# Design review: a nanobody against a lipoprotein

## The starting design

The target is a lipoprotein, or possibly one domain of it, and the binder is a nanobody (VHH). All structures and outcomes here are computed, and none rests on a binding measurement.

Target sequence: MKKLLVIAALLSLTACSKVSIENYEKISVGMEKAELEKVLGSADSCEEKTLHTNCVWGNESKNITVTLVSDRVTLFSKKGL

Starting binder: QVQLVESGGGLVQPGGSLRLSCAASGFTLSKFQSSWVRQAPGEGFEWVSSIQRDGDRTDGDSAKGRFTTSRDDAKNTLYLQMSNLQPEDTGVYYCATMNPQGTPAGKTSWGQGTQVTVSS

Computed backbone of the complex, before any changes:
């Protein structure tokens, strides 16, 4: 029981494996949102602004952030990778 | 504080040329990706072109063959050289950069825009 809970917790920590430098390097400007989501999966959050949409994969300390204009990647950055 | 200020817009005849500038202050422009985005009257926003930290450029379909993005690191300024302008290029042109230190994670900084009008 306790060892299975520890293993499950460790597996939960690997659930953010798509937030990685390898996947970050697959992102390019002009990429459509659908293609982006094939690389990173669904965004953890998206905020729609007047000029753009900002989407985030990961958490505050380890993440990939992408700015979309008309559903195309316009800017992107990484933190903690 | 981070600021981006666009300039160089104006009225030009079809087939004409303009060079837009985006002066950055409060940060080093070459440490971040930068992009040009435009909005035509009554329409949504359209990505125009981008420049990477290493200087590699990616152009949107509307810009290919006519517009060239460049960066002068000594002046901390981004440029958009536009040629063979047509009426459909009319709009407000914005420069933008991604600041990885922003809150929430990643913050995009935008200028106020510069008006380009292509009309005979």

Numbering runs sequentially along each chain and follows no antibody scheme.

The binder lies across the target's strands. In CDR1, Q33 and S35 rest on target L75 and hydrogen-bond to the backbone of target F76 and T74, respectively. In CDR3, M98 covers target T65, V66, T67, L75 and F76, while T108 bonds to T67. Framework residues F45, W47 and W110 reach the target's loops, as do S50 and T58 of CDR2.

Each variant is built on, and compared with, the best design so far, called the parent sequence.

## CDR3 and the neighbouring target strands

For predicted binding, A105N is inconsequential. In CDR3, A105 only grazes target V56, N63 and T65. The variant has no reliable pose, so the asparagine's contacts are unknown, and the parent sequence stays.

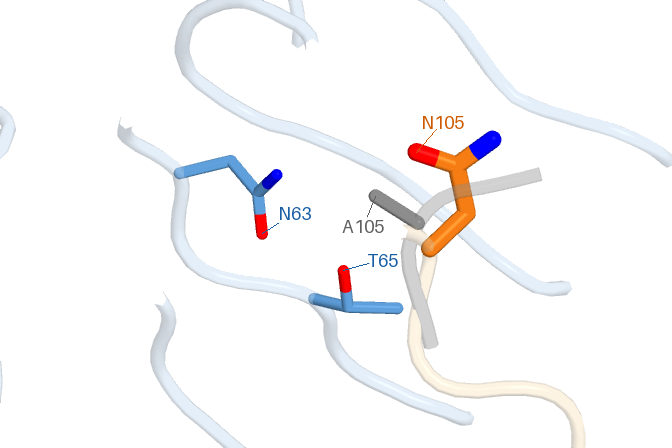
A105N beside target N63 and T65, with the old side chain gray, the new one orange and target residues blue. In every panel, a dashed line is a polar contact in that particular model; the discussion ignores those that don't recur across predictions.

T108N brings no appreciable change from the parent sequence in modelled binding. The threonine bonds to target T67 and leans on L75. Asparagine can also form hydrogen bonds, but the pose is too uncertain to show any, and it is not kept.

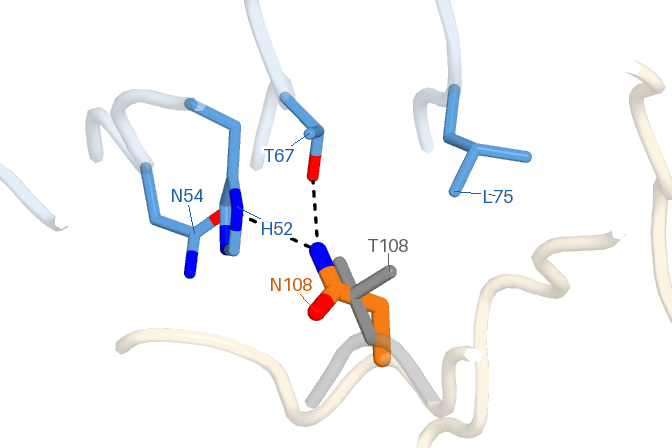
T108N with target H52, N54, T67 and L75.

In the L29I+T108A variant, the binder's predicted hold is about the same. Position 29 in CDR1 has no lasting target contact with either side chain. A108 gives up the bond to target T67, and binder K107 comes near the like-charged target K49. The threonine's bond appears dispensable, but neither substitution is retained.

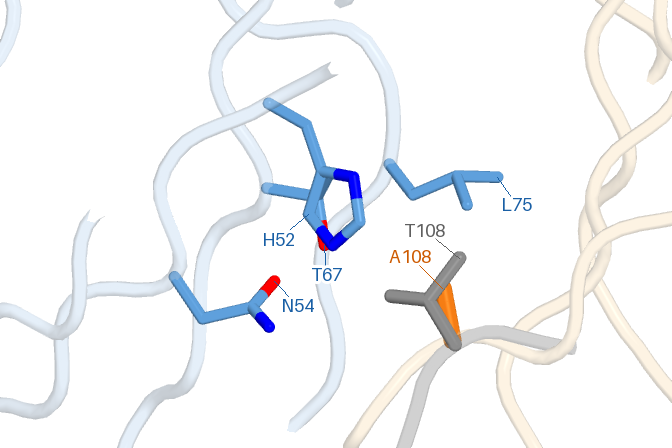
T108A with target H52, N54, T67 and L75.

P104G+T108D is predicted to benefit binding and gives a new parent sequence. Position 104 makes no persistent contact before or after, while D108 leaves target T67 and L75 to hydrogen-bond with H52 and N54. A carboxylate suits these donors, which may be why the earlier neutral replacements bring no gain. Glycine could also help by loosening the loop, so the credit cannot be divided.

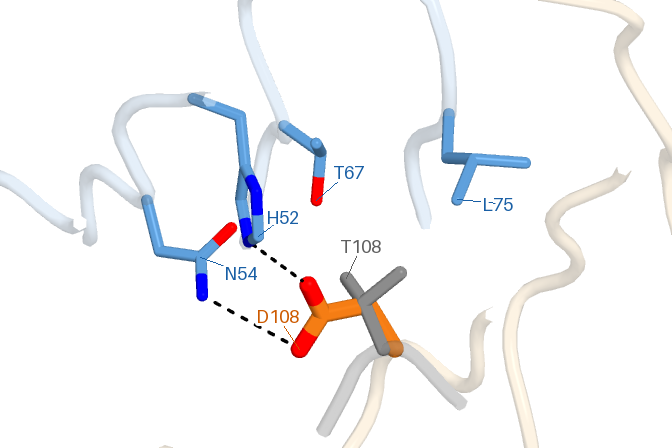
T108D with target H52, N54, T67 and L75.

## The interface around target L75

Q33Y+S50M+A96V is a large predicted regression, and the parent sequence stands. Q33 engages target L75 and F76, S50 sits against target V29, and A96 in CDR3 brushes L75. All the replacements are bulkier, so crowding is plausible, but no dependable pose emerges to locate it.

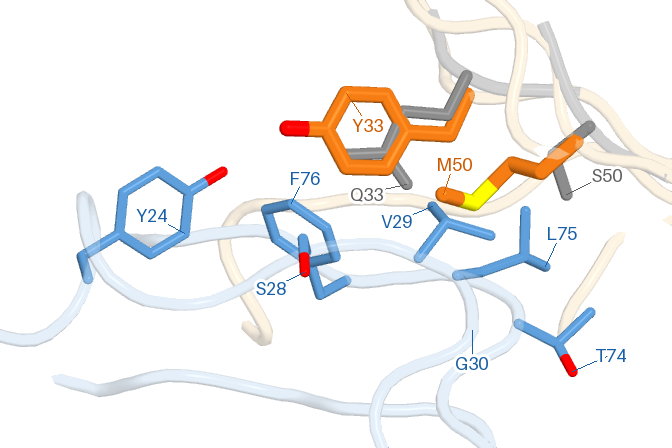
Q33Y and S50M, laid onto the parent's pose, with target V29, T74, L75 and F76.

With M98A, the modelled hold is weaker, and the methionine stays. In the parent sequence it spans target L75, F76 and S77, whereas alanine reaches only L75. Binder D108 also trades target H52 for T67, and binder F45 picks up target V69. The short side chain probably leaves this surface underfilled.

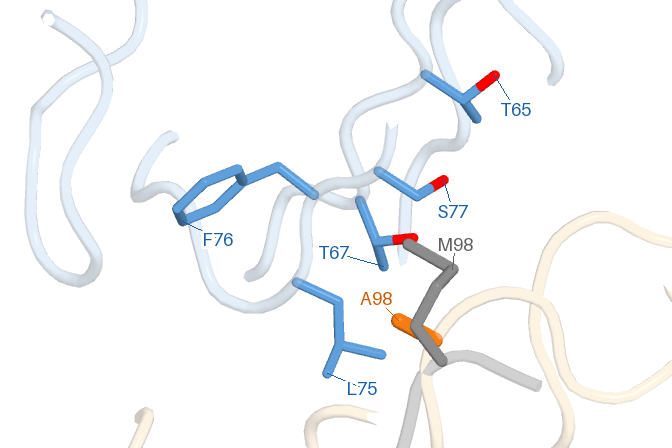
M98A with target T65, T67, L75, F76 and S77.

For predicted binding, S35R+S50N+A96Y is very harmful and is dropped. It puts larger side chains where small ones meet the target's T74 backbone, V29 and L75. Lack of room is again a reasonable inference, though without a trustworthy pose no single substitution can be blamed.

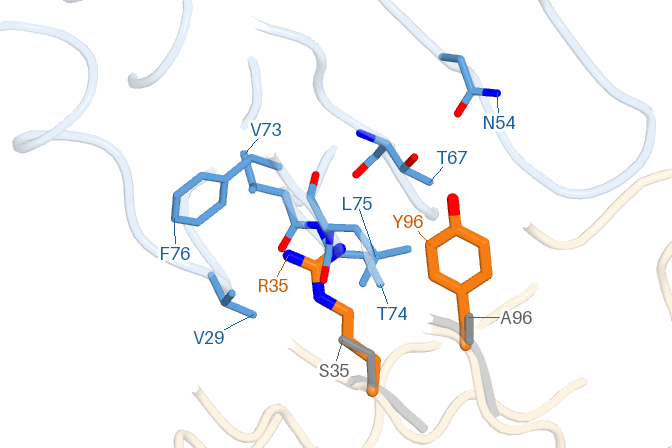
S35R and A96Y, laid onto the parent's pose, with target V29, T67, T74, L75 and F76.

Q33T+A105E+D108L falls far below the parent sequence in computed binding and is discarded. Leucine cannot make D108's bonds to target H52 and N54, threonine shortens the reach toward L75 and F76, and glutamate adds negative charge where A105 skims target E47. Any of these could matter, as the variant's pose is unresolved.

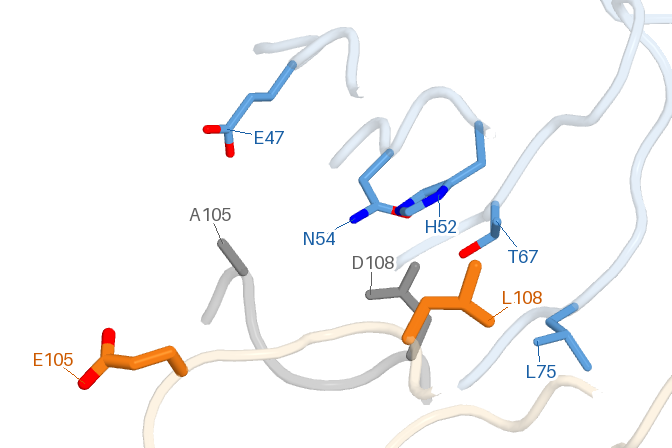
D108L and A105E with target E47, H52, N54, T67 and L75.

In the M98L variant, the predicted hold is weaker, so M98 remains. Leucine meets the same target L75, F76 and S77, and binder F45 adds contact with target V69. These contacts do not explain the loss, but hydrophobicity alone seems insufficient at position 98.

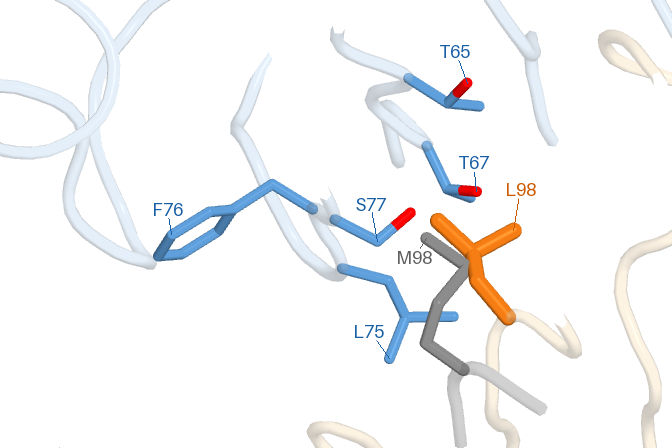
M98L with target T65, T67, L75, F76 and S77.

Q33L+P100L benefits modelled binding, and both substitutions carry forward. L33 forgoes glutamine's backbone bond but keeps target L75 and F76 and adds V29, a nonpolar patch suited to leucine. Position 100 has no stable target contact either way. Elsewhere, binder W47 gains target T74, and the backbones of binder T103 and G104 bond to target K79. Better packing, a reshaped CDR3 or both may be responsible.

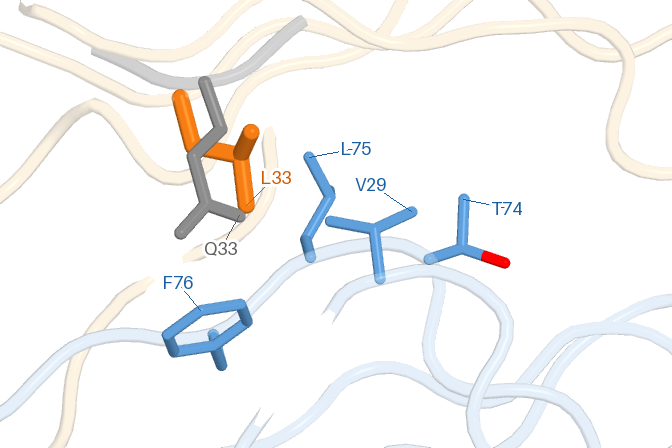
Q33L with target V29, T74, L75 and F76.

## CDR3 and the target's C-terminal strand

S35G+T103S+A105N is a large regression in predicted binding and is set aside. Glycine removes the hydroxyl that can bond to the target's T74 backbone, serine alters a residue whose backbone holds target K79, and asparagine enlarges a side chain now nestled against target V56 and T65. No reliable pose separates these effects. The earlier neutral result for A105N comes from a different parent and does not clear it here.

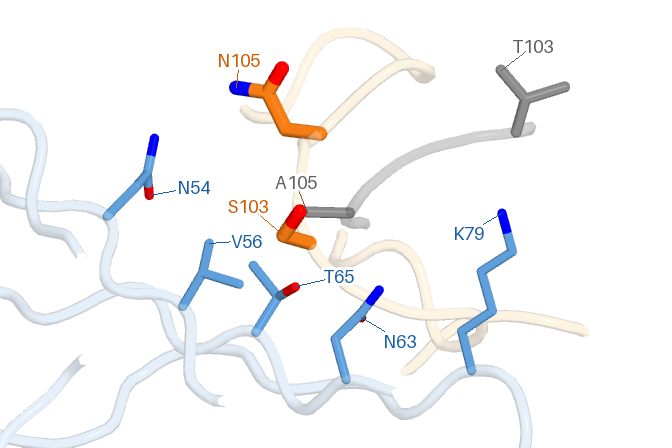
A105N and T103S, laid onto the parent's pose, with target N54, V56, N63, T65 and K79.

With G104E, the computed hold is weaker, and glycine is retained. Although glutamate might be expected to pair with target K79, it makes only glancing contact, and the backbone bonds from binder positions 103 and 104 disappear. The loop may need glycine's conformational freedom.

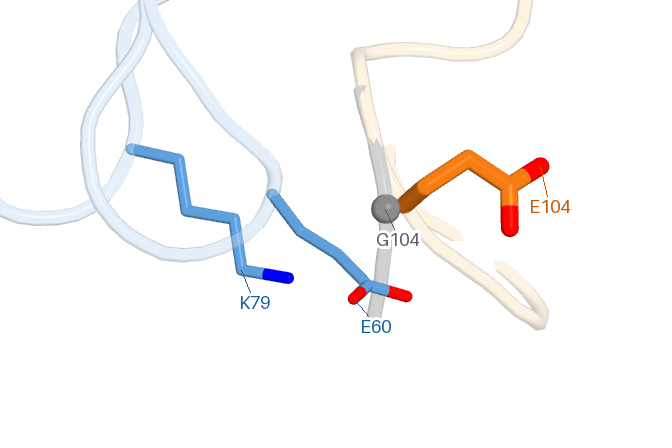
G104E with target E60 and K79.

For predicted binding, F32H+R53A+M98H is beneficial, and it becomes the parent sequence. Positions 32 in CDR1 and 53 in CDR2 have no sustained target contact before or after. H98 covers target T65, V66, L75, F76 and S77, as methionine does in its parent, and adds hydrogen bonds to T67 and S77. A ring with polar nitrogens suits this mix of nonpolar and hydroxyl groups, though H98 is never tested alone. Binder K107 gains target T65, while binder A105 leaves target V56 and the backbone bonds to K79 vanish, so those bonds appear nonessential.

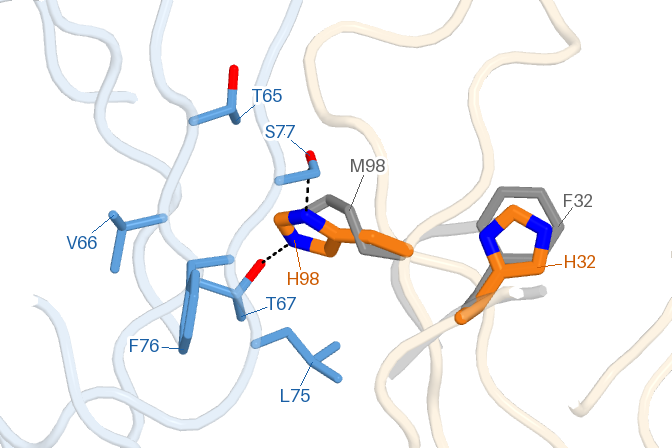
M98H and F32H with target T65, V66, T67, L75, F76 and S77.

## The CDRs near target V29 and L75

T58M+T97I is predicted to fall well below the parent sequence and is not adopted. T58 in CDR2 lightly touches target V29, and T97 in CDR3 does the same with L75. Larger nonpolar residues may crowd the interface or disturb the binder's loops, but the pose is too uncertain to tell.

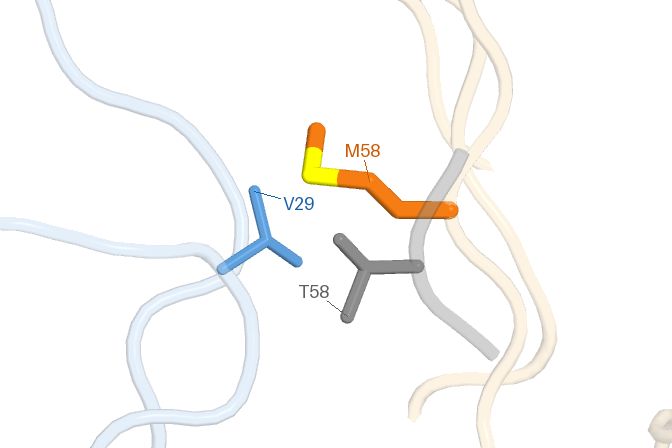
T58M with target V29.

In the L29I variant, the modelled hold is essentially unchanged, and leucine stays. Neither isomer engages the target consistently, and added packing of binder H98 on target T67 brings no clear benefit.

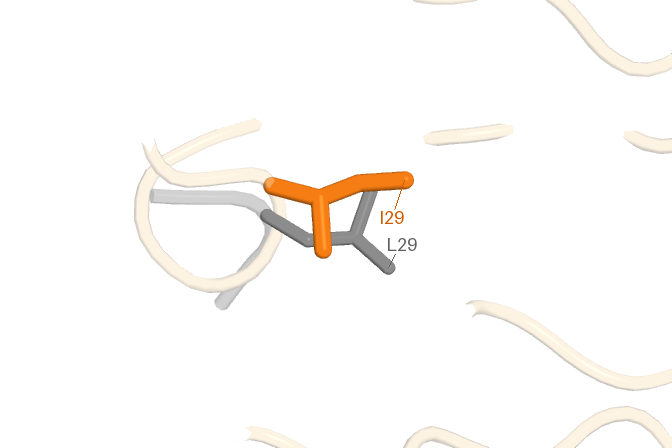
L29I, with no target residue close enough to be drawn.

S34M is beneficial for predicted binding and is kept. The CDR1 serine grazes target L75, whereas methionine has no regular target contact, and binder K107 gains a hydrogen bond to target S77. The effect is probably indirect, perhaps through firmer packing within the binder.

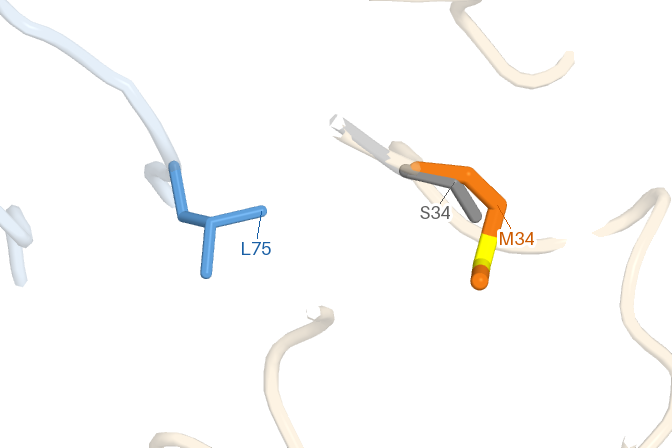
S34M with target L75.

## The resulting complex

The best design carries F32H+Q33L+S34M+R53A+M98H+P100L+P104G+T108D. Its predicted binding is far better than the starting design's, and its interface is modelled with confidence.

Final binder: QVQLVESGGGLVQPGGSLRLSCAASGFTLSKHLMSWVRQAPGEGFEWVSSIQADGDRTDGDSAKGRFTTSRDDAKNTLYLQMSNLQPEDTGVYYCATHNLQGTGAGKDSWGQGTQVTVSS

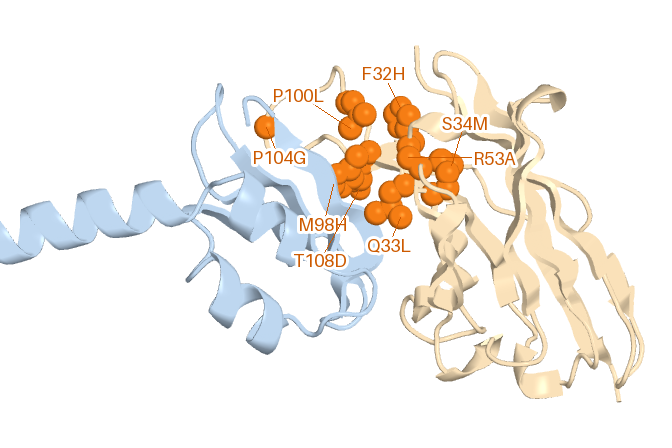
The whole final complex, with the target pale blue, the binder pale orange and side chains that differ from the start as orange spheres.

## What this target wants

The predictions favor a binder that combines nonpolar packing around target V29, L75 and F76 with hydrogen bonds to nearby polar residues. Leucine at binder position 33 supplies that packing, histidine at 98 covers the strands while bonding to target T67 and S77, and aspartate at 108 engages target H52 and N54. Each arrives with other substitutions, so its individual contribution is inferred. Methionine at 34 helps on its own, apparently from behind the interface.

The favored design also keeps binder S35 bonded to the target's T74 backbone, K107 bonded to target S77, and the framework residues V37, F45, W47 and W110 against the target. The predictions argue against alanine or leucine at 98 and glutamate at 104. They also suggest keeping binder positions 35, 50, 58, 96, 97 and 105 small, although the large losses there all come from combined substitutions with uncertain poses.